Designing an antibody Fv against a Phytophthora Cdc25 phosphatase

The target was the dual specificity phosphatase Cdc25 of Phytophthora citrophthora, possibly a single domain of the full protein.

Target sequence: MPTPEELHGVERISVNDLARVLRSDAESPVIVDVRDEDFELEGHIVNAEHVPSGAFNDDAAVDALVAKFGNKLEIIFHCGHSVTRGPACALRFIERAEAAGVKPHVCILDGGFADFAEVRGLPEEL

Starting Fv: VH: QVQLVQSGAEVRKPGASVKVSCKASGDNLDNLIISWVRQAPGQGLEWMGSINVARGVAAYAQKFQGRVTITADESTSTAYMELSSLRSEDTAIYYCARNRYPTAILDSWGKGTLVTVSS VL: DIQMTQSPSTLSASIGDRVTITCRASEGIDNGVAWYQQKPGKAPKLLIYKASTLESGAPSRFSGSGSGTDFTLTISSLQPDDFATYYCQQYAEPPTTFGGGTKLEIK

The predicted pose of the binder on its target:
Amino acid sequence: MPTPEELHGVERISVNDLARVLRSDAESPVIVDVRDEDFELEGHIVNAEHVPSGAFNDDAAVDALVAKFGNKLEIIFHCGHSVTRGPACALRFIERAEAAGVKPHVCILDGGFADFAEVRGLPEEL
Amino acid sequence: QVQLVQSGAEVRKPGASVKVSCKASGDNLDNLIISWVRQAPGQGLEWMGSINVARGVAAYAQKFQGRVTITADESTSTAYMELSSLRSEDTAIYYCARNRYPTAILDSWGKGTLVTVSS
Amino acid sequence: DIQMTQSPSTLSASIGDRVTITCRASEGIDNGVAWYQQKPGKAPKLLIYKASTLESGAPSRFSGSGSGTDFTLTISSLQPDDFATYYCQQYAEPPTTFGGGTKLEIK
């Protein structure tokens, strides 16, 4: 598990800021949802990439994600509440991106899917 | 505002199965997720699994994986929990409860169904 | 899985007392805690969620506090209706888990 000091250095985006981006026609961020069964049970953010958190234990798997998304403008990680799984996966992605020589803009969705789902009018799939 | 009505008490022998129902009614059944929580006599609360009624998607506690099956009938807003290969330690009150979507906060509870497993 | 350690398991108190019940999570869960009251023969009833938000209809003498790993439920002035068993629940990370309960008894 990353230390609190390591997690503190990762930028967080609020649900309200994400809502503003999603309601616009501007370039959409890549949203990486690291939940497990809760992804399907509760539903998810429309177009979120589902990558269960366990995949982030494997360097090769994370390197593949970096190859796929490392050049995107913004990559947002989250889990249910963005307390543990989301932040840990974001740090793994940053670590492997640095090893690959790229520096993507990585954020954690503050409050996770739970807070996102409370805001009416945001796009989500059930 | 949501009421959860459970089926009645059951008595079973070890090795048998039991199926408990939970019918939801009321004026806000959007995004209905029903959780099953059991409580053995004199013991605490134990989450068994949950189901999204409209989607028919269930999640299970690892302890019960393989023995519990949670299903739903969307047309009647009814969830079902079936526990197989019963043992005496499965004697408990089985509650259904509504998740406060999308969280696992349980804001409405059924009255519980006593399942007794004895030789 | 995140374990919730609730203390004390049994608490004796008198009407009018200030009562404090604690839960500790094995990992940080921010404010992802709910508290339930259960009377004998009845289903649990939600009192508090998000660590400190009072559920609609719950008496105002109940309050919750904490963030991270340490959480408390407080009853400011104990009433006869408050003698029950109290459970904390974490819902921050699946699977949701409950504390072992605190039985609040009349002294």

The site combined an acidic helical stretch, Glu37 to Glu42, with the region from His81 to Arg85, a helix bearing Phe113, Ala114 and Ala117, and the C-terminal Leu126. Target residues carry no prefix here, while binder residues are marked H: (heavy) or L: (light) and numbered sequentially along each chain. Nothing was measured: all structures and outcomes were computed predictions. Each mutant was built on, and compared with, the best design so far, called the working design.

1. H:I33V/H:Y101K altered two neighbours of Glu42. H:Ile33 in CDR-H1 had packed against Leu41 and Glu42, while H:Tyr101 in CDR-H3 had lain against Glu42 and hydrogen-bonded to its backbone. Following these mutations, the complex showed severely impaired predicted binding and could not be modelled reliably. Lost packing may have outweighed any attraction between lysine and glutamate, but neither mutation could be blamed individually.

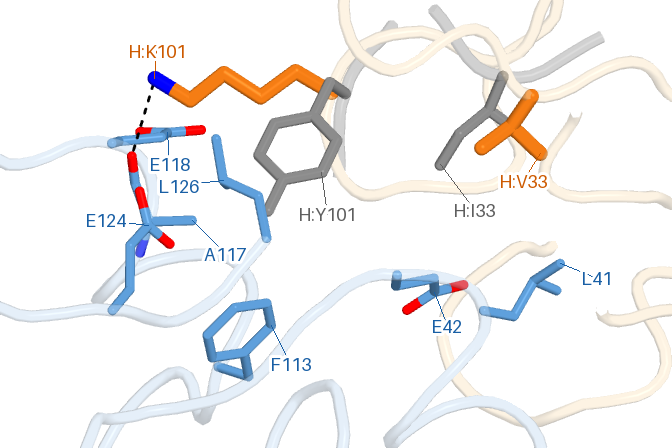
H:I33V/H:Y101K near Leu41 and Glu42, with old side chains gray, new ones orange and target residues blue. The close-ups each come from a single predicted structure, whose polar contacts are dashed; the text follows the consensus of the predictions, so the two can differ.

2. H:P102N replaced the CDR-H3 proline that nestled against Glu42, Phe113, Ala114 and Ala117. Introducing it sharply lowered predicted affinity, and no dependable binding geometry emerged. A polar amide probably suited this largely nonpolar patch poorly, and the loop may also have needed proline's rigidity.

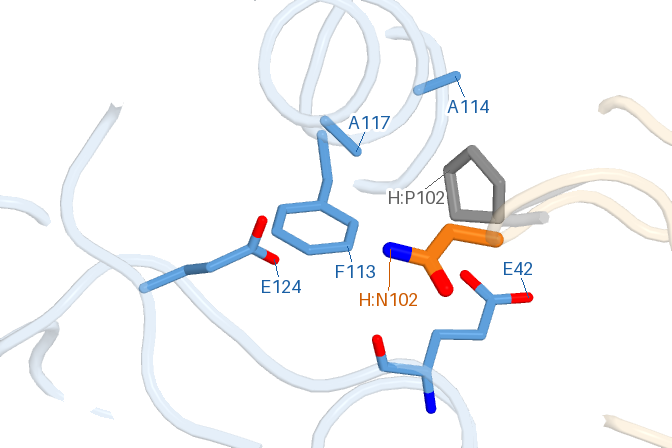
H:P102N near Glu42, Phe113, Ala114 and Ala117.

3. The binder was changed by L:D30G, which removed a CDR-L1 side chain resting on Val83. No net effect on predicted binding followed, and the mutation was not kept. Glycine only grazed Val83, suggesting that the aspartate's contact had been worth little.

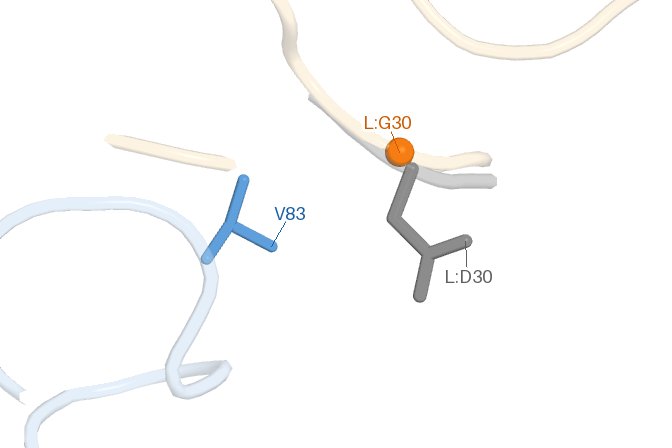
L:D30G beside Val83.

4. L:D30T/L:P94D changed that same aspartate and a CDR-L3 proline that lay against Asp38. Under this pair, predicted binding was worse. Threonine still touched Val83. L:Asp94 gained a salt bridge to Arg85 and hydrogen bonds to the backbone of Glu37 and Asp38, but sat close to the negative charges of Asp36 and Asp38. L:Tyr91 also lost its backbone hydrogen bond to His81. Repulsion was a plausible cause, although the threonine may have contributed.

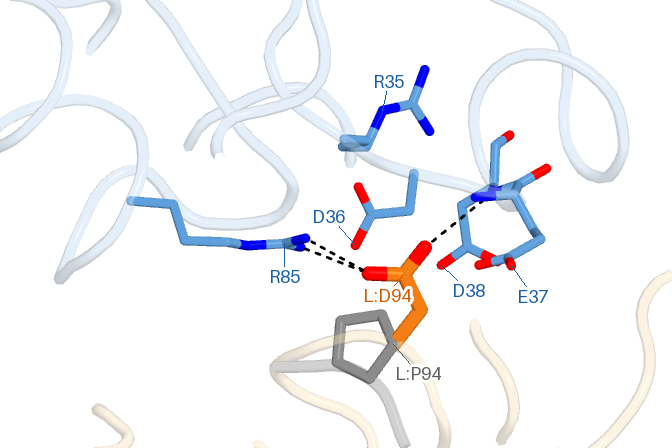
L:P94D among Asp36, Glu37, Asp38 and Arg85.

5. L:E93Q neutralized a CDR-L3 glutamate that formed a salt bridge with Arg85 and a hydrogen bond to the Thr84 backbone. Carrying it, the binder was about unchanged in predicted binding, so the glutamate stayed. Glutamine packed against Arg85 and hydrogen-bonded to it, while L:Tyr91 lost contact with His81. A neutral polar partner apparently served Arg85 about as well.

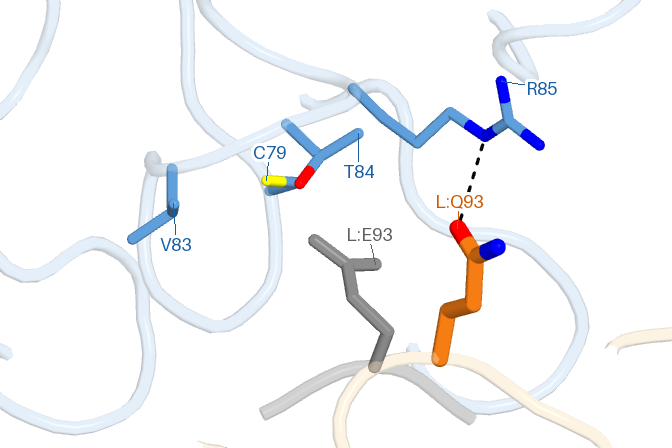
L:E93Q near Thr84 and Arg85.

6. H:N31R/H:A59M lengthened two side chains: H:Asn31 in CDR-H1 had scarcely reached Leu126, and H:Ala59 in CDR-H2 had touched Glu37. Following these mutations, the complex showed improved predicted binding, and this mutant became the working design. Arginine packed against Leu126, methionine spanned Glu37 and Leu41, and H:Ser50 also met Leu41. Fuller coverage of the two leucines probably helped, though the mutations were not tested separately.

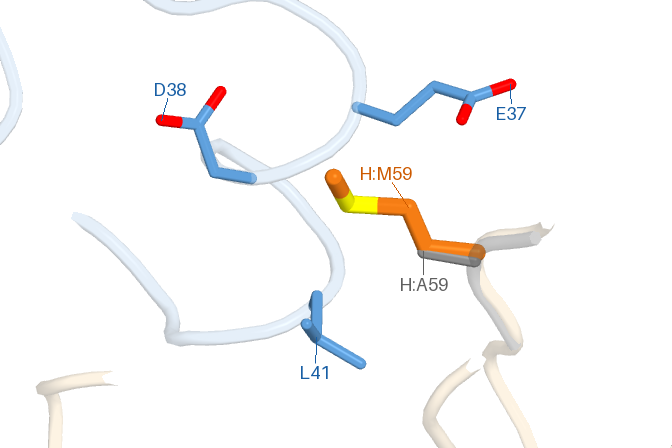
H:A59M near Glu37, Asp38 and Leu41.

7. L:A92R enlarged a CDR-L3 alanine that only brushed His81. Introducing it lowered predicted affinity. The arginine packed against His81 and hydrogen-bonded to it, but L:Tyr91 lost both its contacts with that histidine, and H:Pro102 came away from Glu42. The long side chain seemed to disturb existing interactions more than it added to them.

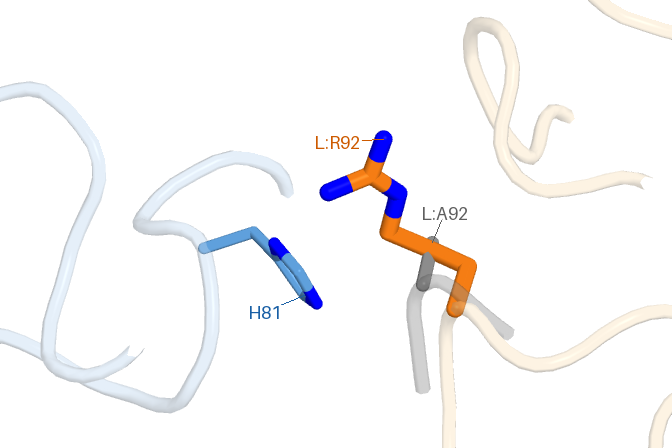
L:A92R beside His81.

8. The binder was changed by L:G32V, at a CDR-L1 position that had no consistent contact with the target. What followed was an enhancement of predicted binding, and the mutation joined the working design. Valine packed against His81, as did H:Thr103 in CDR-H3. A compact nonpolar group probably filled empty space beside the histidine ring without displacing its other partners.

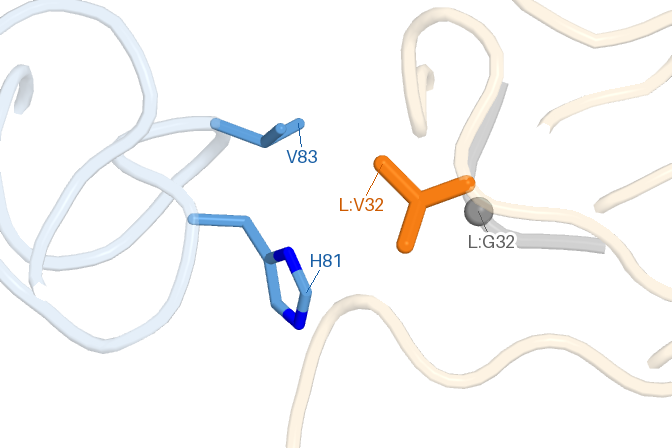
L:G32V near His81 and Val83.

9. L:P94R replaced the proline that by now touched both Asp38 and Arg85. Under this mutation, predicted binding was worse. Arginine formed a salt bridge with Glu42 but gave up both of the proline's contacts, and H:Val57 took over from H:Ser50 against Leu41. With either charge here appearing in a poorer mutant, a compact, neutral ring seemed better suited to lying between oppositely charged target residues.

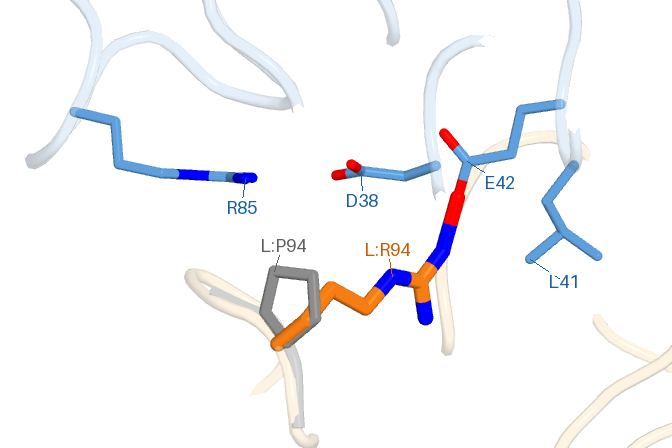
L:P94R near Asp38, Glu42 and Arg85.

10. L:A92V returned to the alanine at the edge of His81. Carrying it, the binder was improved in predicted binding and became the new working design. Valine packed against Val83 and Thr84, although H:Met59 left Leu41 and L:Glu93 lost some contacts with Thr84 and Arg85. Unlike arginine, the short branched side chain left L:Tyr91 on His81, which may explain their opposite effects.

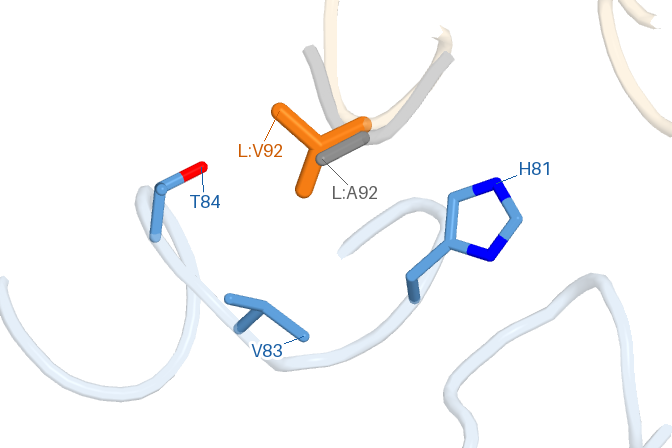
L:A92V near His81, Val83 and Thr84.

11. L:D30I put a hydrophobic residue in place of the aspartate on Val83. Following this mutation, the complex showed impaired predicted binding. Isoleucine still packed against Val83, so the contacts did not explain the decline. Since glycine had been tolerated and threonine had also appeared in a poorer mutant, this loop position may have disfavored β-branched residues.

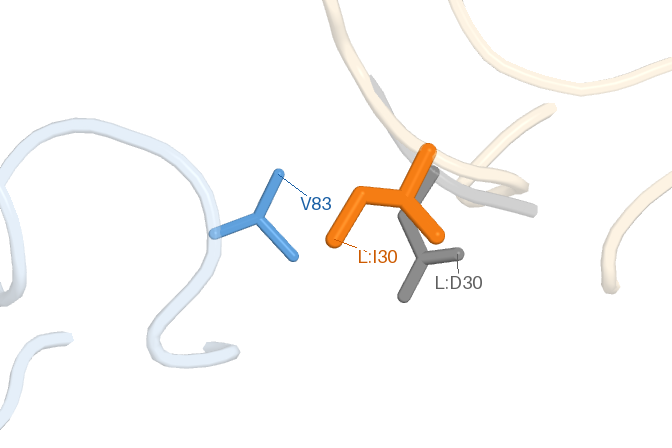
L:D30I beside Val83.

12. H:R31Y/H:R55H removed two arginines that touched Leu126. H:Arg31 had by then formed a salt bridge with Glu124, while H:Arg55 in CDR-H2 bound Glu40 through a salt bridge and a backbone hydrogen bond. Introducing the pair kept predicted affinity about the same, and it was not adopted. Tyrosine stayed on Leu126, histidine hardly reached it, and both salt bridges vanished. H:Met59 regained Leu41, while H:Pro102 lost Glu42. The ion pairs perhaps contributed little, or the altered packing compensated.

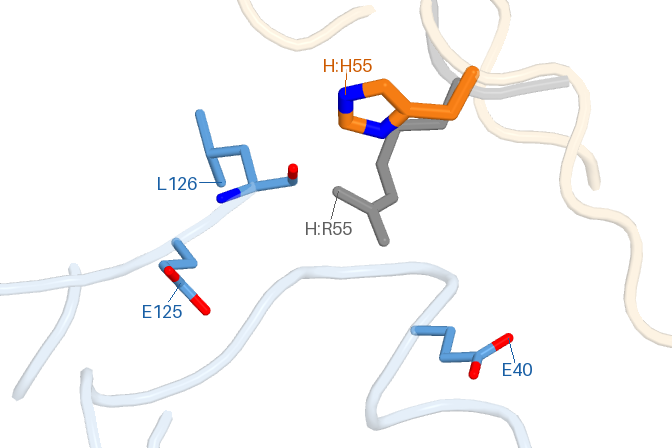
H:R55H near Glu40 and Leu126.

13. The binder was changed by H:I33F/L:V92R, replacing the isoleucine on Leu41 and Glu42 and the valine on Val83 and Thr84. A large impairment of predicted binding followed. Phenylalanine retained both neighbours, and arginine touched Val83 and hydrogen-bonded to Thr84. However, L:Glu93 lost its hydrogen bond to Thr84 and its packing on Arg85, and several heavy-chain contacts shifted. Extra bulk may have unsettled the fit. Arginine had already fared poorly at this position, but phenylalanine's share remained unknown.

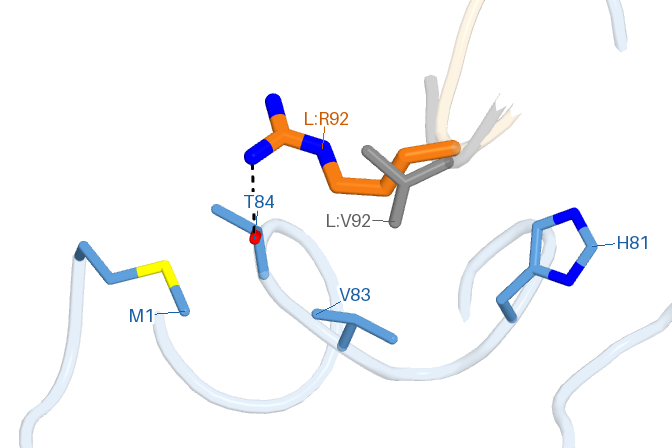
L:V92R near His81, Val83 and Thr84.

14. H:V57M lengthened a CDR-H2 valine that lay against Glu40. Under this mutation, predicted binding was essentially unaffected, and the valine stayed. Methionine reached Glu37, Glu40 and Leu41, and H:Met59 again touched Leu41. Further contact with this already well-covered helix apparently added little.

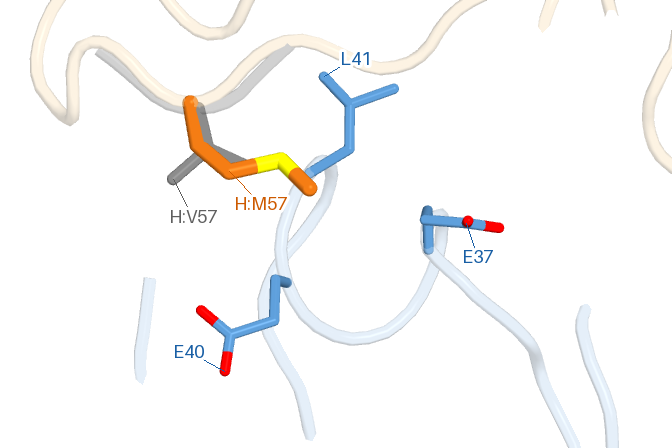
H:V57M near Glu37, Glu40 and Leu41.

The best design overall was mutant 10, combining H:N31R/H:A59M/L:G32V/L:A92V. Its interface was modelled with confidence, and its predicted binding was far better than that of the starting Fv.

Final Fv: VH: QVQLVQSGAEVRKPGASVKVSCKASGDNLDRLIISWVRQAPGQGLEWMGSINVARGVAMYAQKFQGRVTITADESTSTAYMELSSLRSEDTAIYYCARNRYPTAILDSWGKGTLVTVSS VL: DIQMTQSPSTLSASIGDRVTITCRASEGIDNVVAWYQQKPGKAPKLLIYKASTLESGAPSRFSGSGSGTDFTLTISSLQPDDFATYYCQQYVEPPTTFGGGTKLEIK

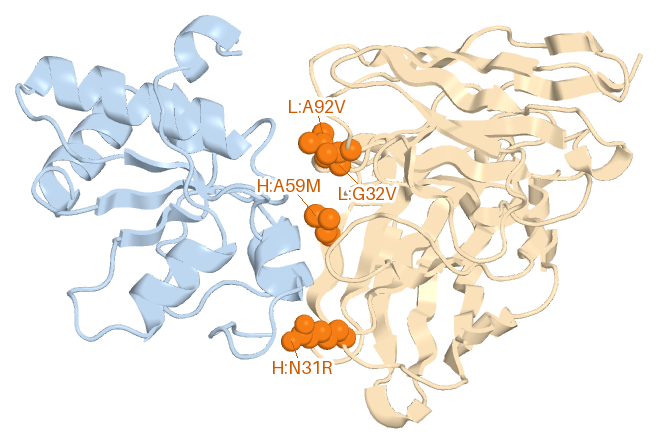
The whole final complex, with the target pale blue, the binder pale orange and side chains differing from the start as orange spheres.

The predictions favored a binder that covered this target with close-fitting, mostly nonpolar side chains. On the heavy chain, they favored H:Pro102 against Phe113, Ala114 and Ala117, and retention of H:Ile33 and H:Tyr101 around Leu41 and Glu42, though those two were never changed alone. Longer side chains at H:31 and H:59 helped as a pair, reaching Leu126 and the acidic helix. On the light chain, they favored small branched hydrophobes, L:Val32 against His81 and L:Val92 against Val83 and Thr84, along with proline at L:94 and either glutamate or glutamine at L:93, facing Arg85.

The predictions argued against asparagine at H:102, arginine at L:92, isoleucine at L:30 and arginine, or probably aspartate, at L:94. Salt bridges were a poor guide even on this acidic surface: mutants that lost them held level, while those that added one at L:94 declined. The changes most clearly favored filled small gaps along the target's His81 to Thr84 loop.